User: The target is glutamine amidotransferase from Eubacteriales.

Target sequence: MKKIIYLYILESMAEWEVGYILQAISMESMLKKQNREFVIKTVGTSKNPIQTIGGLTITPDCLLDEMDEYNMVALLLPGAESWNSEENNQILEKALSYIDNGILVGAICGATLALADLKV

Starting binder: SKVKERLRKARDENKPVAPDGGDPIVAIYPPKPTADNLPDYARELKKRQLEAAKLLLKALHGEEDDEDVDAIIDFIEAVLDPENRDKLSFEN

The two are predicted to dock like this:
Amino acid sequence: MKKIIYLYILESMAEWEVGYILQAISMESMLKKQNREFVIKTVGTSKNPIQTIGGLTITPDCLLDEMDEYNMVALLLPGAESWNSEENNQILEKALSYIDNGILVGAICGATLALADLKV
Amino acid sequence: SKVKERLRKARDENKPVAPDGGDPIVAIYPPKPTADNLPDYARELKKRQLEAAKLLLKALHGEEDDEDVDAIIDFIEAVLDPENRDKLSFEN
């Protein structure tokens, strides 16, 4: 069973900020062969596609309630201009719970601020 | 929450958060802008994104694989930045 790294996608995300992370994960699998265990899946709050700052249109692989938390090894929260939207509070709450339960969370730029400032 | 306090302190100090001390969190902040020097800002942002990738991979694999993770990150950095050309020269 592949271990899952979830990337949260949201309107106006700065998709390039996760580029090196995705590159490193992919290269690790190709260069080491023994570590081809991670799969990256995108997750969002609706099935509608989002537009990234870099001009990409991304449709999530699943919704928040569809995540396979049993096989999840990490959650990535990218920078974005839309973090102030209330729809994002749910993933931020999940992220804090994941940290408490030993699941790795990676947060970049505006996501880090949103996580720090989330009222619980 | 202690994680939120770590995040706020790191923001104020403009330093990354690493998963040391047992919390499984990696966080980076943008560099502080410097007036009229976009290339330095871009270069520092790249370094922080690479550091985040390194910290995440090390957390996923444990300490035994640290040298292997370092090599992957160094390769990515060297390909992206010609000034690190000497780091690509591994014993030929």

Model: All structures and outcomes here are unverified predictions from a structural model, not measurements.

User: The first step changes binder leucine 7 to methionine, leucine 56 to alanine and leucine 57 to tyrosine. Would this variant improve on the template, our best design so far?

Model: No, a large predicted setback, with no reliable pose. The template's Leu7 rests on target Leu115 and Ala116, Leu56 on target Ile21, Leu76 and Leu104, and Leu57 on target Ala24. Alanine may leave a hollow and tyrosine may crowd, but their effects can't be separated.

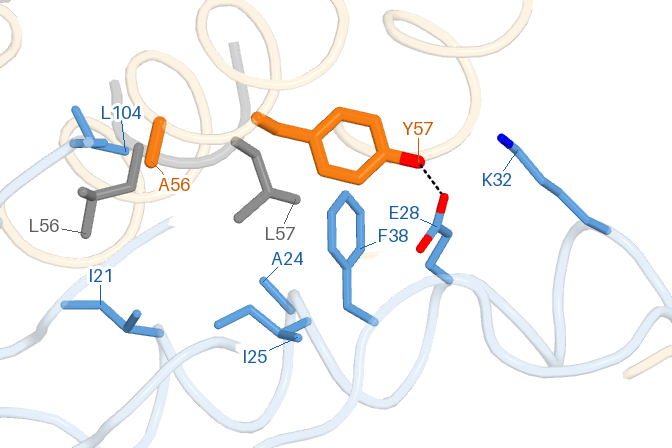
Leucine 57 to tyrosine and leucine 56 to alanine near target Ile21, Ala24 and Leu104, with old side chains gray, new ones orange and target residues blue. Throughout, dashed lines are the polar contacts of just the one model drawn; the description keeps to bonds found in a majority of the models.

User: With valine 3 to methionine and lysine 46 to valine, does the binder hold on more tightly?

Model: Seemingly not; its predicted grip loosens. Met3 gives up valine's contact with target Ile99 and only grazes target Leu96. Val46 still meets target Tyr20, so the clearer loss is in the first helix.

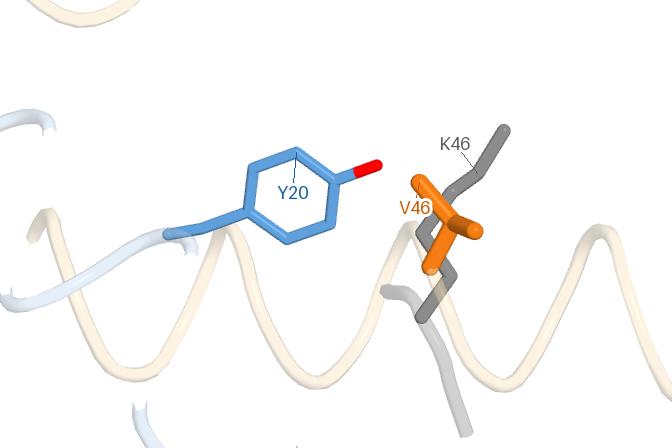
Lysine 46 to valine beside target Tyr20.

User: If we swap in arginine 11 to lysine and leucine 50 to asparagine, does the hold change?

Model: Yes, it is predicted to lose hold, and the pose becomes uncertain. Arg11 lies against target Leu113 and forms a salt bridge with target Asp117, while Leu50 touches target Tyr20. Lysine keeps the charge with less reach, and polar asparagine may suit the ring poorly.

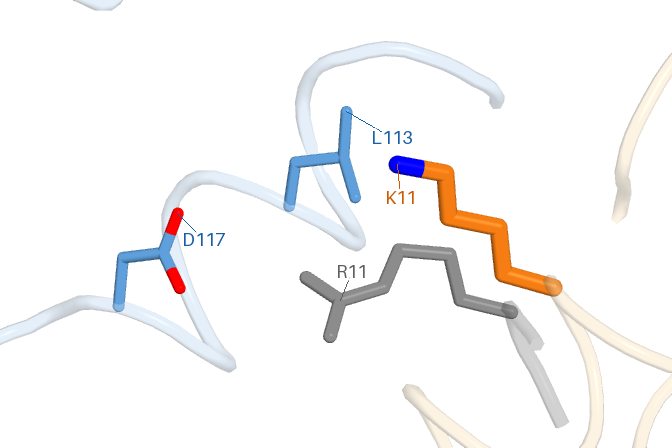
Arginine 11 to lysine near target Leu113 and Asp117.

User: Would lysine 4 to arginine, alanine 53 to leucine and isoleucine 76 to leucine tighten or loosen the grip?

Model: Neither, the model suggests. Arg4 adds packing against target Leu118, and Leu53 reaches target Tyr20. However, binder Lys46, Gln49 and Leu50 lose that ring, and Leu76 only skims the target helix that isoleucine sits against. Gains and losses may cancel.

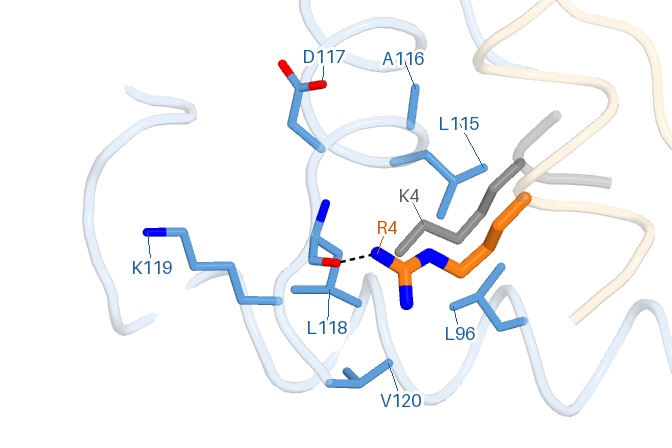
Lysine 4 to arginine near target Leu96 and Leu118.

User: Would leucine 56 to proline with histidine 61 to asparagine improve on the template?

Model: No, a severe predicted setback, without a dependable pose. Proline probably disrupts the binder's second helix where Leu56 fills a hydrophobic patch. His61's hydrogen bond to target Glu28 and contact with target Phe38 are also at stake.

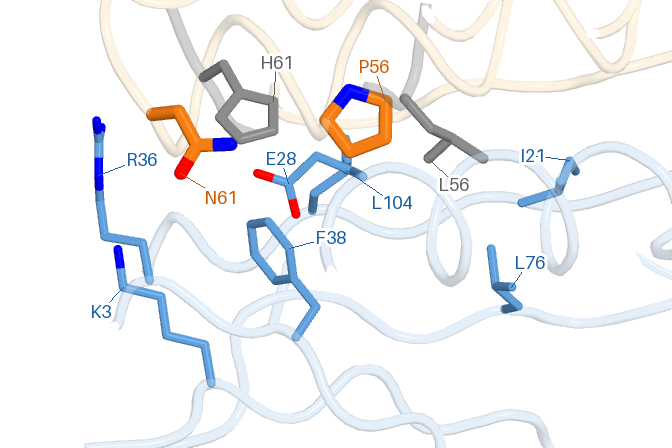
Histidine 61 to asparagine and leucine 56 to proline near target Glu28, Phe38 and Leu104.

User: Does tyrosine 29 to lysine with leucine 80 to glutamine hold more tightly?

Model: Seemingly not; the modelled grip weakens. The binder's loop loses its ring against target Thr112 and Leu113, and Lys29 just brushes target Cys109. Gln80 trades packing on target Tyr20 for a hydrogen bond, which apparently doesn't compensate.

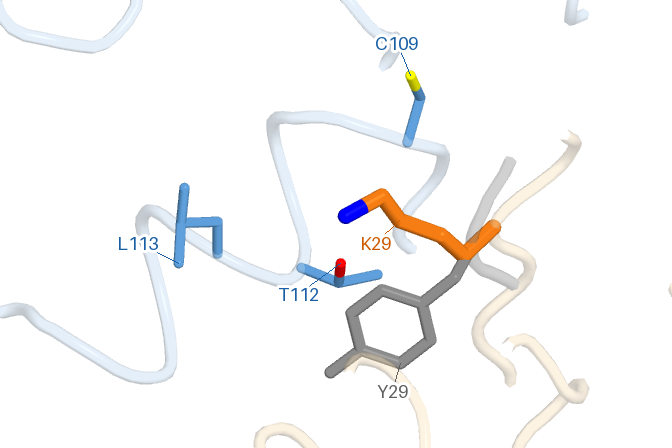
Tyrosine 29 to lysine near target Cys109, Thr112 and Leu113.

User: Do leucine 7 to isoleucine and isoleucine 76 to threonine change the hold?

Model: Yes, it is expected to slip. Ile7 keeps leucine's partners, but Thr76, in the third helix, retains target Gln23 while losing Ala24 and Met27. Threonine may be too small and polar for that surface.

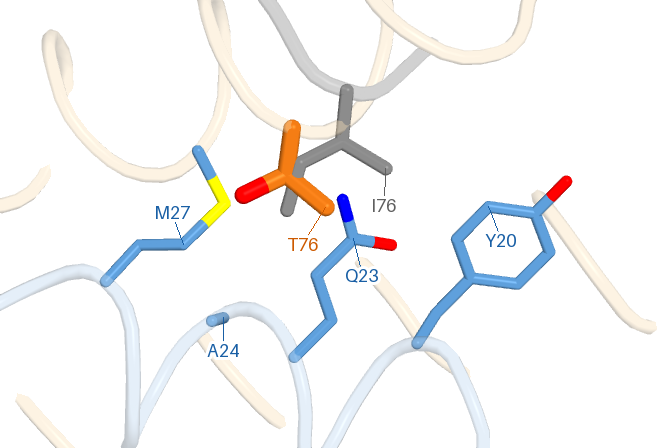
Isoleucine 76 to threonine near target Gln23, Ala24 and Met27.

User: Would isoleucine 25 to leucine, glutamine 49 to tyrosine and leucine 56 to phenylalanine tighten or loosen the grip?

Model: Tighten it, by prediction, so this becomes the template. Phe56 keeps leucine's partners and extends to target Ile5, Ala74 and Gly106. Tyr49 adds packing on target Trp16 and hydrogen bonds to it and Glu17. Leu25 keeps target Val105 but loses Ile99. The rings plausibly fill spare room, though neither is tested alone.

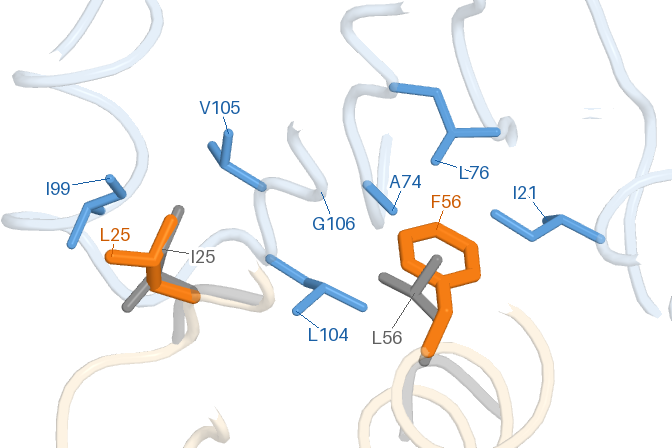
Leucine 56 to phenylalanine and isoleucine 25 to leucine near target Ile21, Leu76 and Val105.

User: Would leucine 7 to alanine with isoleucine 28 to alanine be an improvement?

Model: No, a predicted setback. Ala28, in the binder's strand, preserves the backbone hydrogen bonds to target Ala107 and Cys109. Ala7 touches target Thr112 but loses Leu115 and Ala116, which suggests it is too short.

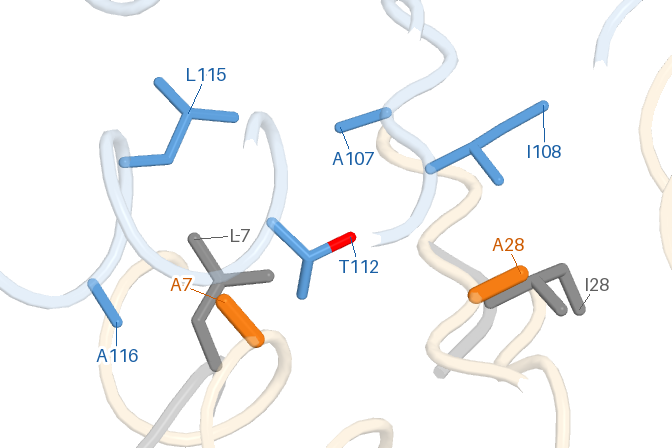
Isoleucine 28 to alanine and leucine 7 to alanine near target Ala107, Leu115 and Ala116.

User: With arginine 8 to asparagine, leucine 25 to tyrosine and leucine 80 to isoleucine, is the hold tighter?

Model: Seemingly not; the computed grip loosens. Asn8 loses arginine's hydrogen bond to the backbone of target Ala116, and Ile80 scarcely reaches target Tyr20. Tyr25 makes backbone bonds to target Val105 and Ala107 but stops packing on Val105, hinting at altered strand pairing.

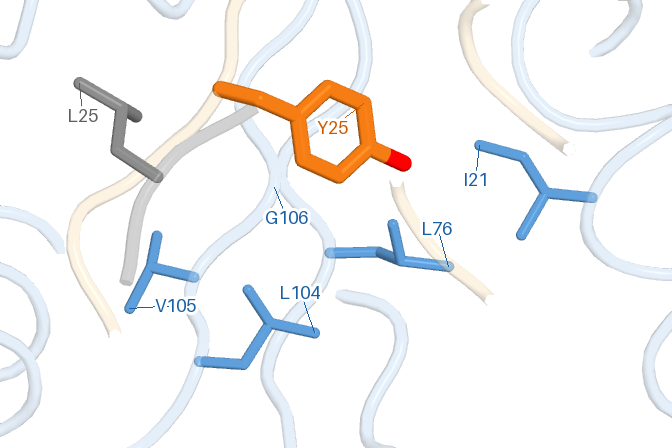
Leucine 25 to tyrosine near target Val105 and Gly106, with the old binder overlaid on the new pose.

User: If we swap in leucine 25 to isoleucine and aspartate 68 to asparagine, does the hold differ?

Model: Not really; the prediction is much as before, and the template stays. Ile25 regains target Ile99, while neutral Asn68 loses the salt bridge to target Lys32. These may offset each other, or both may matter little.

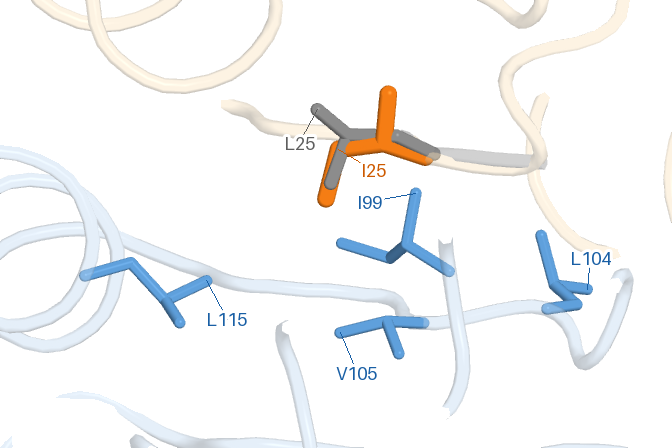
Leucine 25 to isoleucine near target Ile99 and Val105.

User: Would isoleucine 28 to alanine with histidine 61 to leucine tighten or loosen the grip?

Model: Tighten it, the model predicts, and both substitutions enter the template. Leu61 gives up the hydrogen bond to target Glu28 but packs against Glu28, Arg36 and Phe38, so nonpolar contact seems to serve here. Ala28 again keeps its backbone bonds, making Ala7 the likelier cause of the earlier setback.

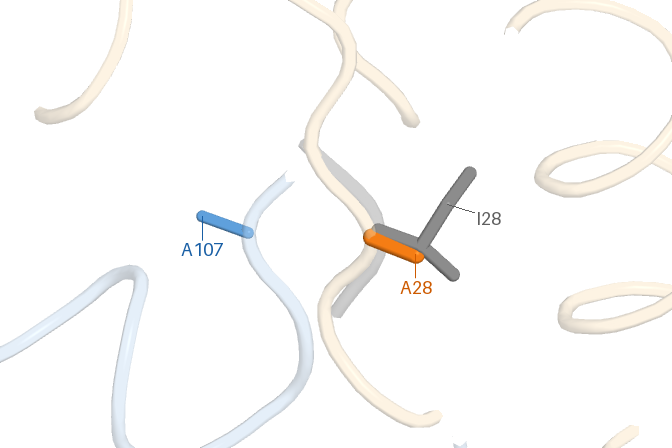
Isoleucine 28 to alanine beside target Ala107.

User: Would leucine 7 to tyrosine, proline 24 to isoleucine and valine 26 to tryptophan improve on the template?

Model: No, a large predicted setback. Tyr7 finds no lasting contact, Ile24 loses the backbone bond to target Val105, and Trp26 loses those to target Val105 and Ala107. The added bulk may pry the paired strands apart.

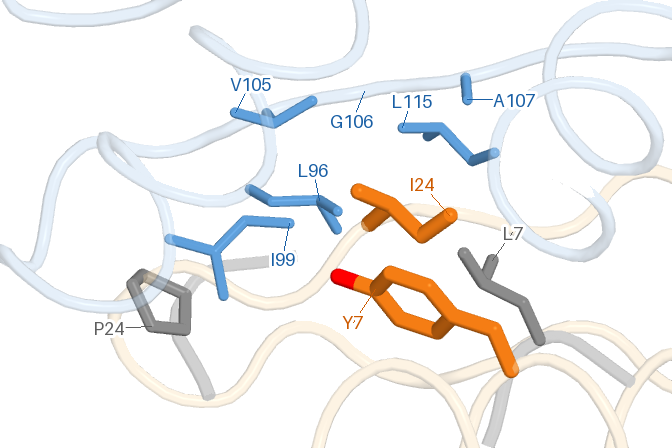
Proline 24 to isoleucine and leucine 7 to tyrosine near target Ile99, Val105 and Leu115, with the old binder overlaid on the new pose.

User: Do lysine 4 to asparagine, tyrosine 49 to glutamate and phenylalanine 75 to valine give a tighter hold?

Model: Seemingly not; the predicted grip slackens. Asn4 still bonds to the backbone of target Leu118, and Val75 still touches target Met27. Glu49 keeps target Tyr20 but loses Ile108 and Glu17, whose like charge may repel it.

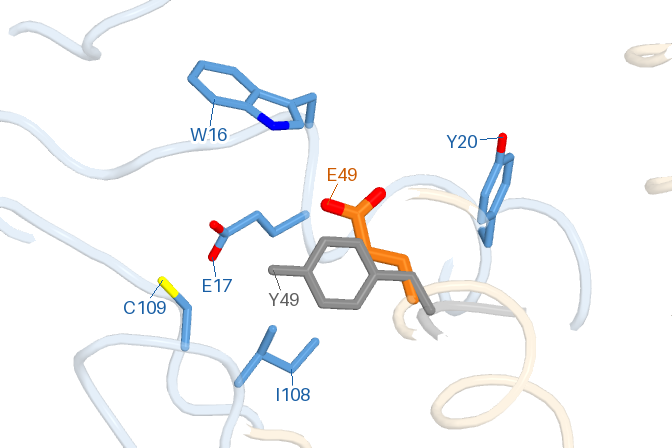
Tyrosine 49 to glutamate near target Glu17, Tyr20 and Ile108.

User: Do leucine 25 to glutamine and leucine 57 to methionine alter the hold?

Model: Yes, the modelled hold drops sharply and the pose moves. Met57 reaches beyond target Ala24 to Ile25 and Glu28, but Gln25 leaves target Ile99 and Val105. A polar side chain probably suits that greasy patch poorly.

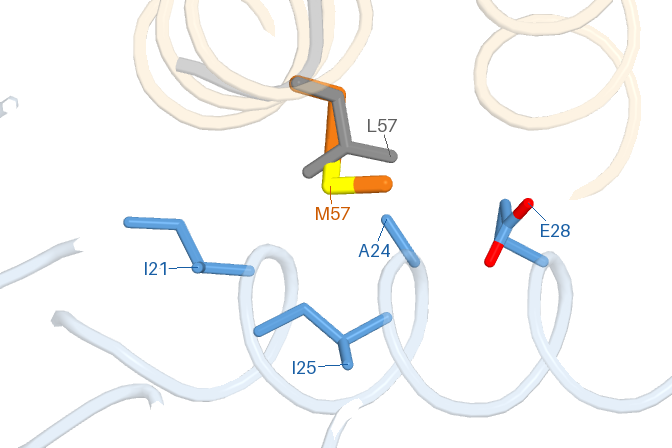
Leucine 57 to methionine near target Ala24, Ile25 and Glu28.

User: Would proline 24 to arginine with aspartate 65 to phenylalanine tighten or loosen the grip?

Model: Tighten it, in the prediction, giving a new template. The contacts don't explain why. Arg24 keeps the backbone bond to target Val105 but loses packing on target Ile99 and Ile103. Phe65 trades salt bridges to target Lys32 and Arg36 for glancing contact.

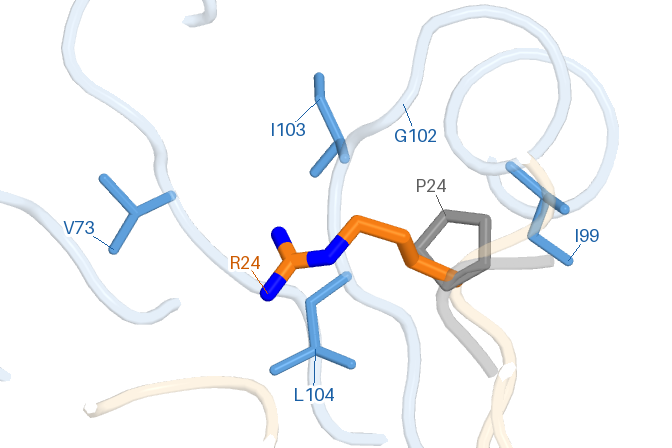
Proline 24 to arginine near target Ile99, Gly102 and Leu104.

User: Would glycine 22 to lysine with leucine 57 to asparagine be an improvement?

Model: No, a major predicted setback. Lys22, like glycine, only skirts target Ile99 and Gly102, though it may strain the binder's loop. Asn57 loses leucine's close fit against target Ala24 and Ile25, plausibly because it is polar.

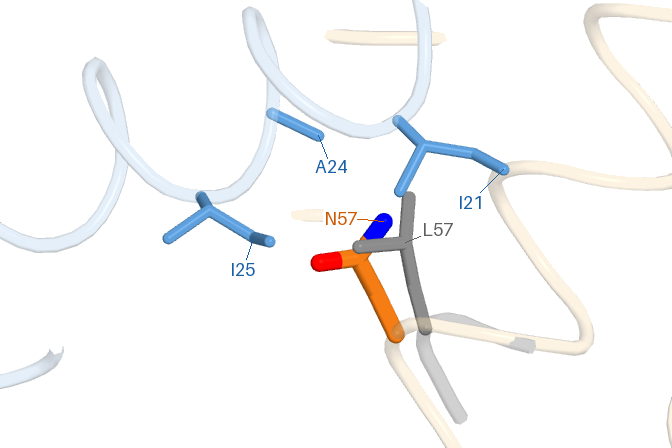
Leucine 57 to asparagine near target Ile21, Ala24 and Ile25.

User: With arginine 6 to isoleucine and arginine 48 to phenylalanine, does the binder hold more tightly?

Model: Seemingly yes, by prediction, and both are kept. Neither helical position steadily touches the target before or after, so any effect is probably indirect. Elsewhere, binder Leu7 gains target Thr112, and binder Arg11 gains target Leu113 while losing its salt bridge.

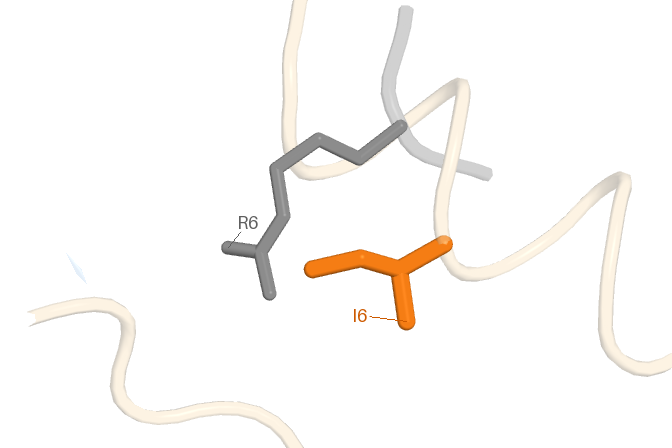
Arginine 6 to isoleucine, with no target residue near enough to draw.

User: Which design is best overall?

Model: That last variant, which is predicted to be far better than the start and has a confidently modelled interface.

Final binder: SKVKEILRKARDENKPVAPDGGDRLVAAYPPKPTADNLPDYARELKKFYLEAAKLFLKALLGEEFDEDVDAIIDFIEAVLDPENRDKLSFEN

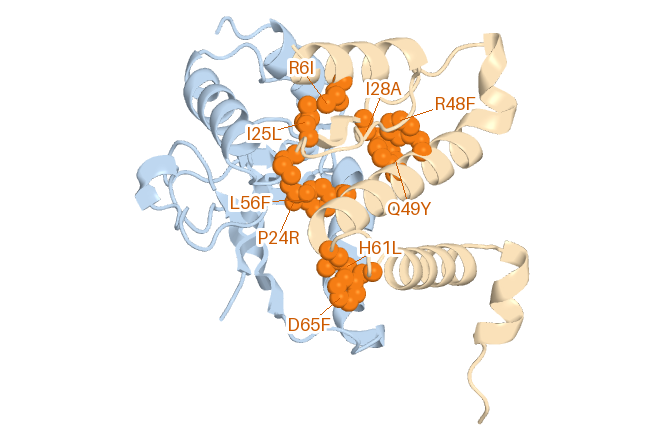
The final complex, with the target pale blue, the binder pale orange and side chains that differ from the start as orange spheres.

User: What does this target want from a binder?

Model: The predictions favor a paired strand flanked by hydrophobic helices, though substitutions come in groups, so single-position preferences are inferences. Binder positions 24, 26 and 28 supply backbone bonds to target Val105, Ala107 and Cys109, with leucine or isoleucine at 25 covering target Ile99 and Val105.

In the binder's second helix, they favor phenylalanine at 56 against target Ile21, Leu76 and Leu104, tyrosine at 49 beside target Trp16 and Glu17, and leucines at 57 and 61. Binder Leu7, Tyr29, Ile76 and Leu80 extend the nonpolar contact, while the salt bridges at the edges appear dispensable.

They disfavor polar replacements at binder positions 25, 57 and 76, glutamate at 49, alanine or proline at 56, and bulky rings at 7, 25 and 26.